# Computational Notebook: A Two-Helix Binding Face Against TonB

The target was protein TonB from an unclassified Arsenophonus, in a sequence that may cover only one domain of it. TonB proteins pass energy from the inner membrane to transporters in the outer membrane of Gram-negative bacteria.

Target sequence: MSKLASDDHVGVNNNQQTNQIASSSIAIDGPRALRIQHPDYPDRARKLGKEGYVNVLYDIDENGRVVNLEVVDSSPRGLFEREVKRAMNRWYYEKIPAKGLKKTFLFKIDGSINLS

The site combined positive charge with small greasy patches. R44, K47 and L48 lay on a target helix, with K50 in the loop beyond. R77 and G78 sat in a second loop, followed by L79, E81 and R82 on another helix. V71 and S74 came from strands.

The binder was a 94-residue minibinder that met this surface with its first two helices. In the starting design, helix 1 placed S3, Y4 and Y8 near the R77 loop, Q11 by R44, E14 by K50, and V15 and L18 against L48. Helix 2 set E31 opposite K47, F29 and A32 against L48, E35 and L36 against R44, and D39 between R44 and R82.

Starting binder: SLSYLKGYIEQHGEVVELIRSQPGRLNIFIEAMLELLDDMEEQADVLIAEGAHVGELYEMKGLVNQARTAARNKDIDRLQELHDQMVAVFERMQ

This is the structural model for those sequences.
Amino acid sequence: MSKLASDDHVGVNNNQQTNQIASSSIAIDGPRALRIQHPDYPDRARKLGKEGYVNVLYDIDENGRVVNLEVVDSSPRGLFEREVKRAMNRWYYEKIPAKGLKKTFLFKIDGSINLS
Amino acid sequence: SLSYLKGYIEQHGEVVELIRSQPGRLNIFIEAMLELLDDMEEQADVLIAEGAHVGELYEMKGLVNQARTAARNKDIDRLQELHDQMVAVFERMQ
Repeated sequence: MSKLASDDHVGVNNNQQTNQIASSSIAIDGPRALRIQHPDYPDRARKLGKEGYVNVLYDIDENGRVVNLEVVDSSPRGLFEREVKRAMNRWYYEKIPAKGLKKTFLFKIDGSINLS
Repeated sequence: SLSYLKGYIEQHGEVVELIRSQPGRLNIFIEAMLELLDDMEEQADVLIAEGAHVGELYEMKGLVNQARTAARNKDIDRLQELHDQMVAVFERMQ
């Protein structure tokens, strides 16, 4: 059910309810993300014209917060991770604990940041 | 893990290449280099506290210090020499 309203925070939720088998989802009814902020593009990366990616592993605690956040892979190393961590520390999920969640951040020159 | 230090060393070489290919942006790249050198030293200190490769990591910090001086003097040839030495020190840690 999409929420379309004049209220500031009523949005359309088209998320990946289809939890396809190829997905890394831990559980079919695991927590949905309720509030996601994208990372800022790092200033040094803009200055150097660098693109890259960050792969993370994380859990959701009983309060809907990201915990045990770990960068499992990134390239270039040391360029994008700080902004990813800063953003994810502000994320909020349904209060349904979950472990082993994964996310990929793709940083592109036009300043866009893609999540997977 | 040494992977962050490796990444910073790679970025050092890339900044030198950018300075040579885009000399009109020298001051911006020098700023990026100085910031990178700070991150490199911070990572070396973290690894020293972990107790592995301490001699090599102190050598790396010495090279970082020399690179700061070279960056402030806009001595690009020296920055390249120091990058080569950082690579050699890092290879001894692997």

No measured affinities stand behind what follows; structures and outcomes alike were computed. Each candidate was compared with the incumbent, the best design up to that point.

## The R77 loop and the L48 patch

The first candidate carried Y4S and A32I. Y4, on helix 1, had lain against R77, G78 and E81; A32, on helix 2, had touched L48. Variant Y4S plus A32I -> predicted affinity loss, so the starting design remained the incumbent. I32 reached R44 and K47 as well as L48, but S4 kept only a faint contact with G78, and V15, I28 and F29 lost their listed contacts. The small serine probably could not replace the tyrosine's broad surface, although the pairing left the share of each mutation unresolved.

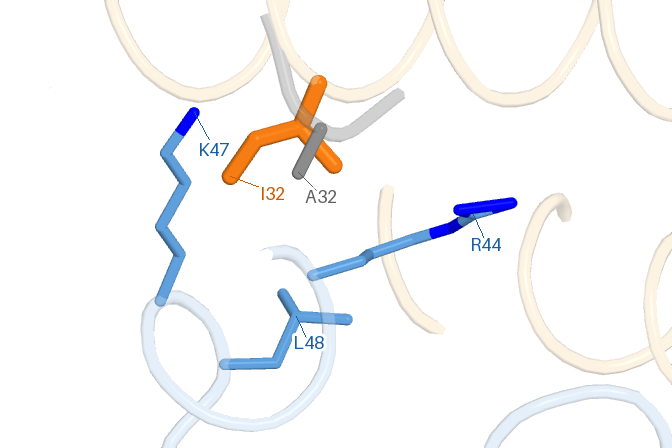
Close-up of A32I with target residues R44, K47 and L48; the old side chain is gray, the new one orange and the target blue. These views use one predicted model apiece and draw its polar contacts as dashes; the discussion ignores those that don't recur across predictions.

The next candidate paired S3E with H53D. S3, near the start of helix 1, had rested against R77, while H53 sat in a binder loop with no steady target contact. For this binder, the pair was predicted to be binding-neutral, and the incumbent stayed. E3 formed a salt bridge with R77, and D53 still touched nothing steadily. The new charge pair may have added little because it sat at the rim of the interface.

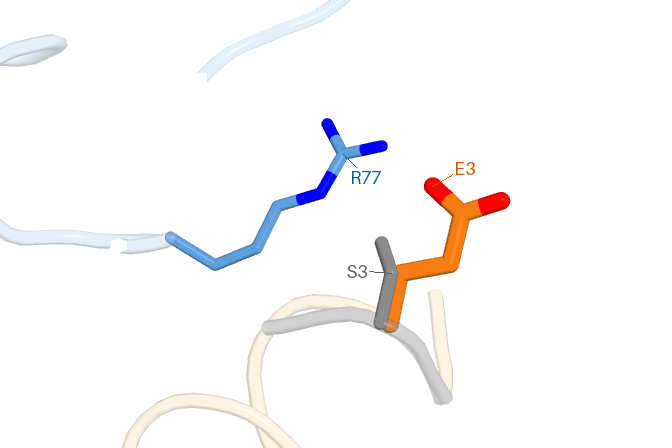
Close-up of S3E beside target residue R77.

Y8F was then tried alone. Y8, one helical turn after Y4, had packed against G78. Checked in silico, Y8F looked like a wash, and it was not carried forward. F8 kept the G78 contact, which suggests that the aromatic ring mattered more here than the hydroxyl.

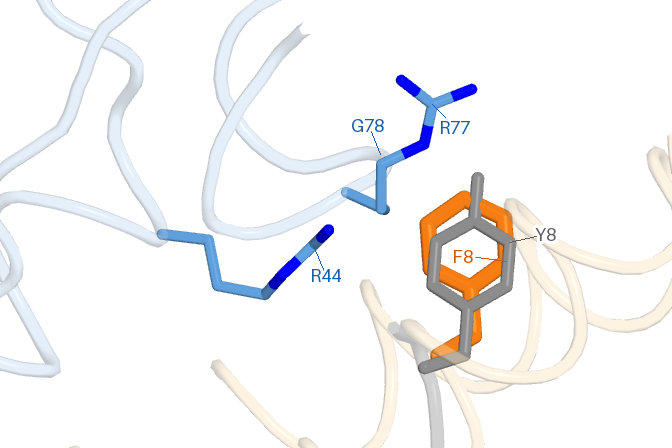
Close-up of Y8F with target residues R44, R77 and G78.

## Between R44 and G78

Q11E changed the middle of helix 1. Q11 had hydrogen-bonded to R44 and to the backbone of R77. With Q11E in place, binding to the target was predicted to be stronger than for the incumbent, and the mutation was carried forward. E11 made a salt bridge with R44 and packed against R44 and L48. Y4 also gained a hydrogen bond to E81, and A32 a contact with R44. The likeliest reason is charge: a glutamate complements an arginine better than a neutral glutamine does.

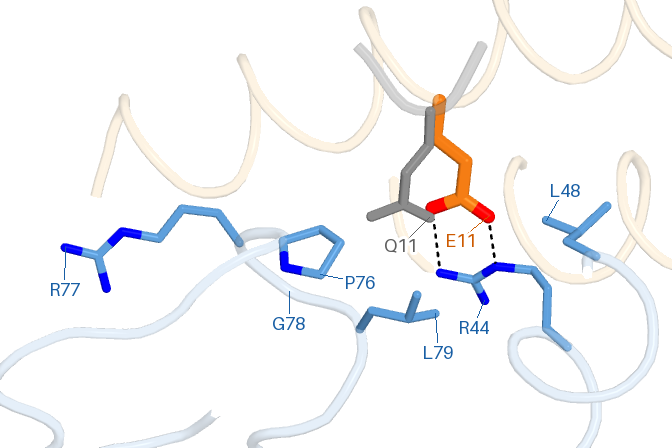
Close-up of Q11E with target residues R44, L48, P76, R77, G78 and L79.

On the Q11E background, the next candidate combined Y8D and D39Q. Y8 had still packed against G78, and D39, on helix 2, had formed salt bridges with R44 and R82. Variant Y8D plus D39Q -> predicted affinity loss, and the incumbent held. D8 only grazed R77. Q39 hydrogen-bonded to R44 and to the backbone of G78, but its salt bridges were gone. Losing an aromatic ring and a negative charge together plausibly explains the result, without showing which cost more.

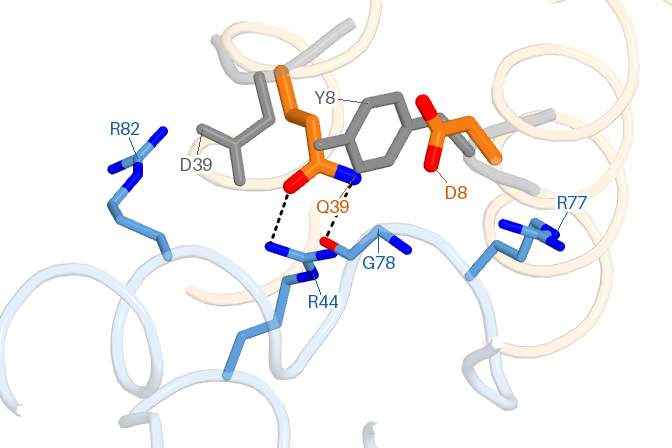
Close-up of D39Q and Y8D with target residues R44, R77, G78 and R82.

S3Y put a large aromatic side chain at the start of helix 1, where S3 had made only slight contact with R77. For this binder, S3Y was predicted to hinder binding, and serine stayed. Y3 did pack against R77, yet the neighboring Y4 lost its hydrogen bond to E81. The bulk at position 3 may have disturbed Y4, so an extra contact was not a net benefit.

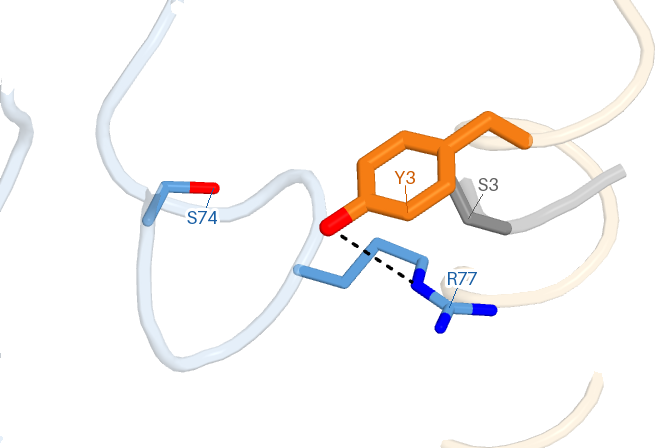
Close-up of S3Y with target residues S74 and R77.

## D43, K47 and the G78 loop

Y8F returned, this time with E35Q. Y8 had packed against G78. E35, on helix 2, had touched R44 and formed a salt bridge with K47, but its negative charge also sat close to the target's D43. Checked in silico, the pair looked like a binder upgrade, and both mutations were carried forward. F8 kept its hold on G78. Q35 hydrogen-bonded to D43 and to the backbone of R44, while Y4 lost its hydrogen bond to E81. Relief of the like charge near D43 is a reasonable explanation, but the two mutations were not separated on this background.

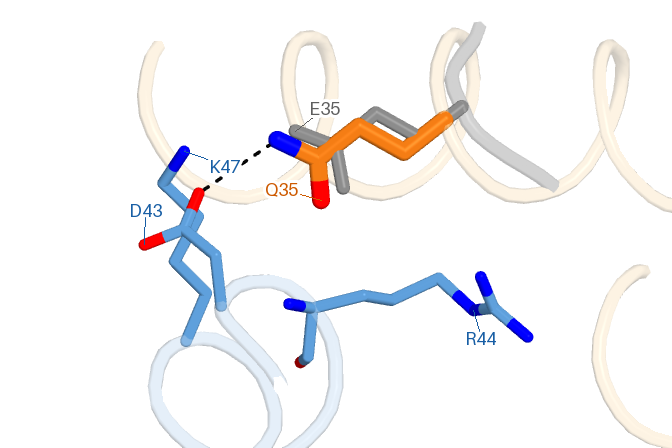
Close-up of E35Q with target residues D43, R44 and K47.

The following candidate reversed one of those changes with F8Y and added E31Y. F8 had packed against G78, and E31, on helix 2, had formed a salt bridge with K47. With F8Y and E31Y in place, binding was predicted to be weaker than for the incumbent, so F8 and E31 stayed. Y8 packed against G78 and hydrogen-bonded to its backbone, and Y4 regained its bond to E81. Y31 packed on K47 but carried no charge to pair with it. That lost charge pair is the more likely cause, though the mutations came together.

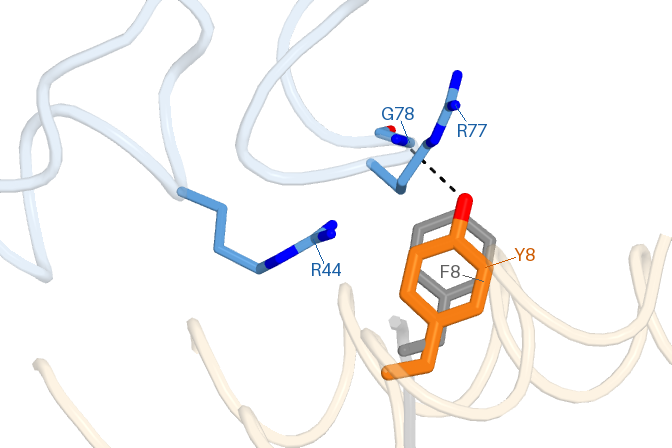
Close-up of F8Y with target residues R44, R77 and G78.

## R44 and its neighbors

E11L tested a greasy side chain at the center of helix 1. E11 had formed a salt bridge with R44 and packed against R44 and L48. Variant E11L -> large predicted affinity loss, and the incumbent was unchanged. L11 moved its contact to L79 and left R44 without this partner. Leucine cannot answer an arginine's charge, which probably outweighed the greasy contact it gained.

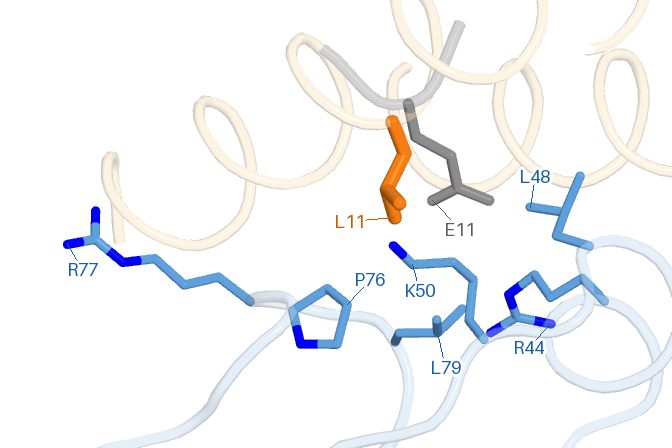
Close-up of E11L with target residues R44, L48, K50, P76, R77 and L79.

Y4F and L36S were tried together. Y4 had lain against R77, G78 and E81, and L36, on helix 2, against R44. For this binder, the pair was predicted to hinder binding, and neither mutation was kept. F4 and S36 touched the same target residues as before, so the contacts did not explain the loss. Serine's smaller, polar side chain may have covered R44 less well, but this candidate could not isolate that effect.

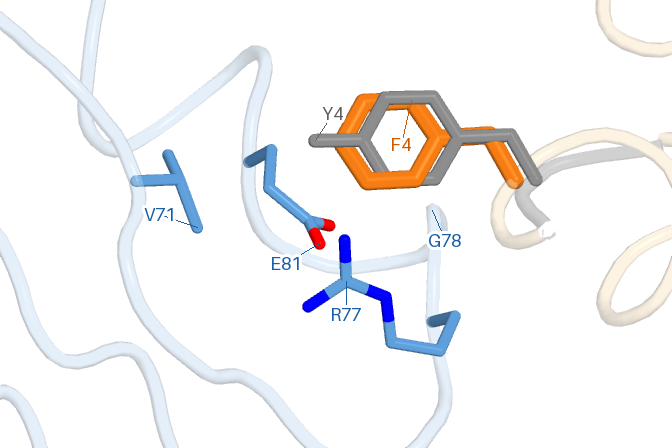
Close-up of Y4F with target residues V71, R77, G78 and E81.

L36D then changed position 36 alone, where L36 had packed against R44. Checked in silico, L36D looked like a severe binder downgrade, and leucine stayed. The model could not place the complex reliably, so no new contacts could be read. An aspartate might have been expected to suit R44; instead, the result suggests that this spot needed a greasy side chain more than another charge.

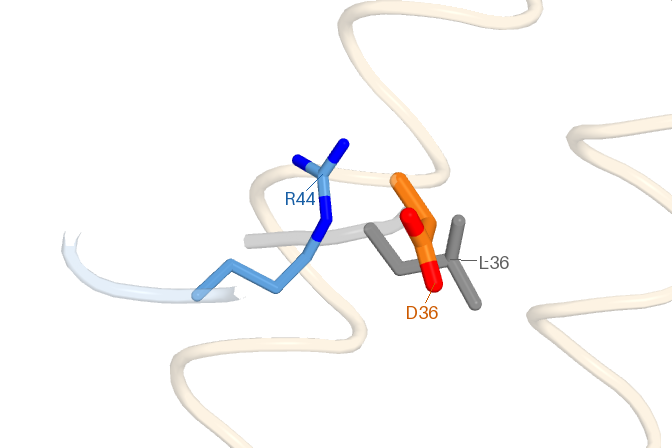
Close-up of L36D with target residue R44.

## From G78 across to D43 and R44

The next candidate joined F8L and Q35D. F8 had packed against G78, and Q35 had touched R44, with hydrogen bonds to D43 and the backbone of R44. With both in place, binding was predicted to be far weaker than for the incumbent, which was retained. L8 still reached G78, D35 formed a salt bridge with R44, and Y4 lost its contact with R77. Leucine lacks the flat aromatic ring shared by tyrosine and phenylalanine, a possible reason for the loss, but Q35D had come along too.

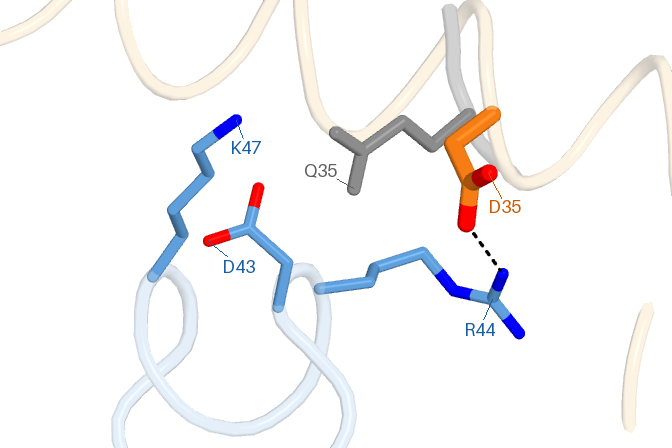
Close-up of Q35D with target residues D43, R44 and K47.

S3E was next combined with Y4F. S3 had hydrogen-bonded to R77, and Y4 had packed against R77, G78 and E81. Variant S3E plus Y4F -> predicted affinity loss, and both original residues stayed. E3 formed a salt bridge with R77, and F4 kept all three of Y4's contacts. Nothing in those contacts accounted for the drop.

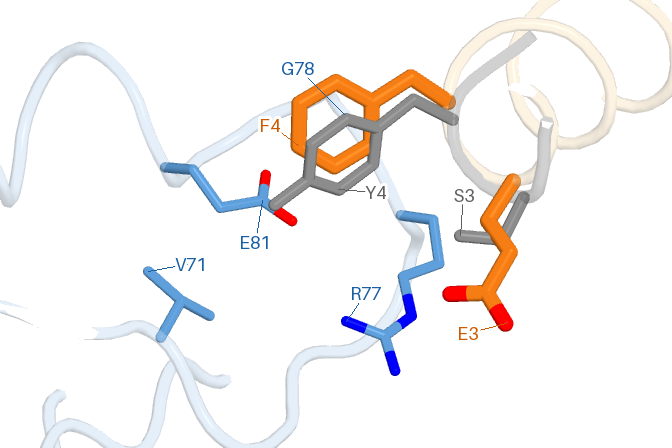
Close-up of Y4F and S3E with target residues V71, R77, G78 and E81.

Q35D came back with G7A. G7, on helix 1, had only brushed R77, and Q35 had made the same contacts as before. For this binder, the pair was predicted to help binding, and both mutations were carried forward. A7 packed against R77, D35 formed a salt bridge with R44, and Y4 regained its hydrogen bond to E81 while losing its packing there. The charge pair with R44 probably contributed, but G7A may have mattered as much.

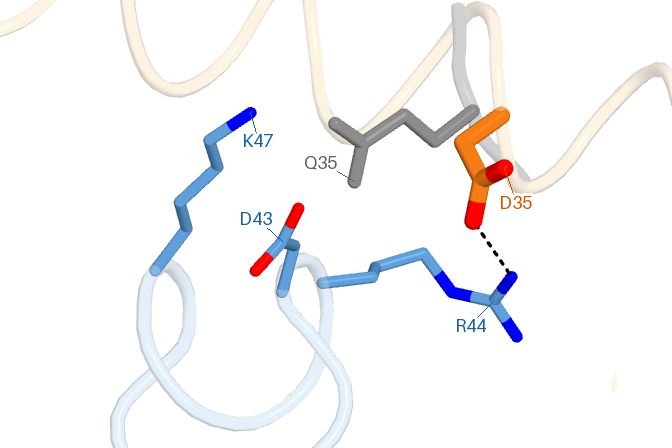
Close-up of Q35D with target residues D43, R44 and K47.

## The L48 patch beside R44

E11L was repeated on the updated incumbent, where E11 had paired with R44 and packed against L48. Checked in silico, it again looked like a severe binder downgrade, and glutamate stayed. L11 touched L48 and L79, D35 made a backbone hydrogen bond to R44, and E42 lost its salt bridge with R82. Even with D35 nearby, the missing charge at position 11 was apparently not made good.

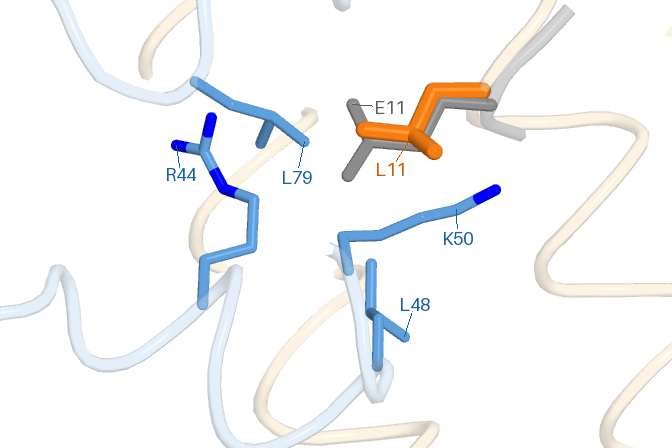
Close-up of E11L with target residues R44, L48, K50 and L79.

F29L trimmed an aromatic side chain on helix 2 that had packed against L48. With F29L in place, predicted binding was about the same as for the incumbent, and F29 was kept. L29 only skimmed K47 and L48, while Y4 packed against E81, A32 touched K47, and R25 hydrogen-bonded to the backbone of K47. Those gains may have offset the thinner contact.

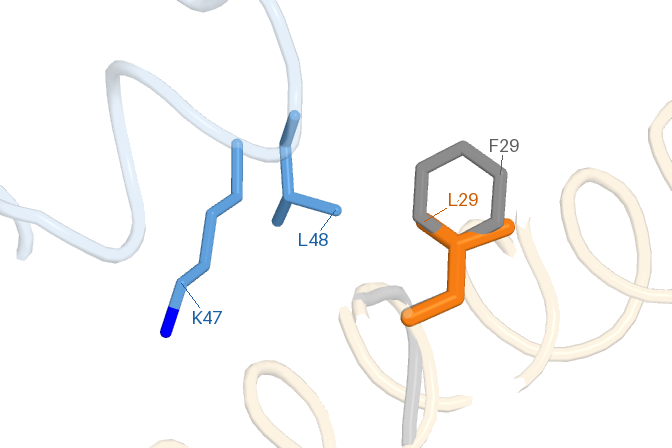
Close-up of F29L with target residues K47 and L48.

## The complete interface

The overall best design was the incumbent carrying G7A, Y8F, Q11E and, at position 35, aspartate in place of the original glutamate. It was predicted to bind far better than the starting design, with a confidently modelled interface.

Final binder: SLSYLKAFIEEHGEVVELIRSQPGRLNIFIEAMLDLLDDMEEQADVLIAEGAHVGELYEMKGLVNQARTAARNKDIDRLQELHDQMVAVFERMQ

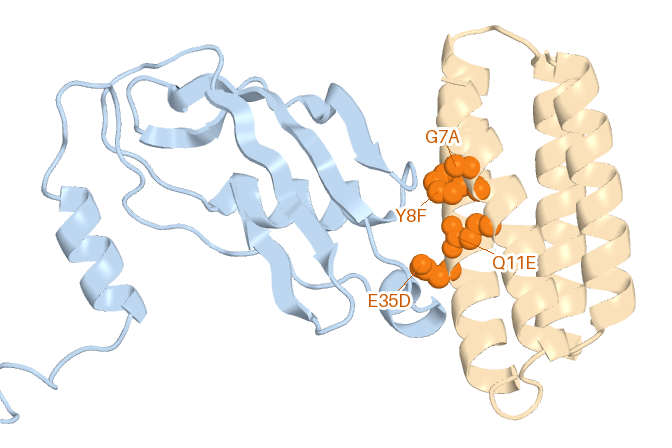
The whole final complex, with the target in pale blue, the binder in pale orange and the side chains that differ from the start as orange spheres.

## What this target wants from a binder

The predictions favored negative charge toward R44, above all a glutamate at binder position 11: glutamine was weaker there, and leucine was much worse on two backgrounds. Position 36 favored leucine; aspartate failed badly alone, and serine was in a losing pair. Aspartate at 35 appeared in both a winning and a losing pair, so its value is likely but unproven.

Near R77 and G78, tyrosine at 4 and an aromatic at 8 looked safest. Tyrosine and phenylalanine were equivalent at 8 when compared alone, while the losses with aspartate or leucine there came in pairs. Position 3 favored a small residue over tyrosine; glutamate brought no clear gain. Alanine at 7 was promising but never isolated.

Keeping E31 opposite K47 and D39 opposite R44 and R82 was also favored, though both were tested only in pairs. Position 29 tolerated phenylalanine or leucine. The main things to avoid were uncharged replacements at 11, a charge at 36, and judging a mutation by its number of contacts alone.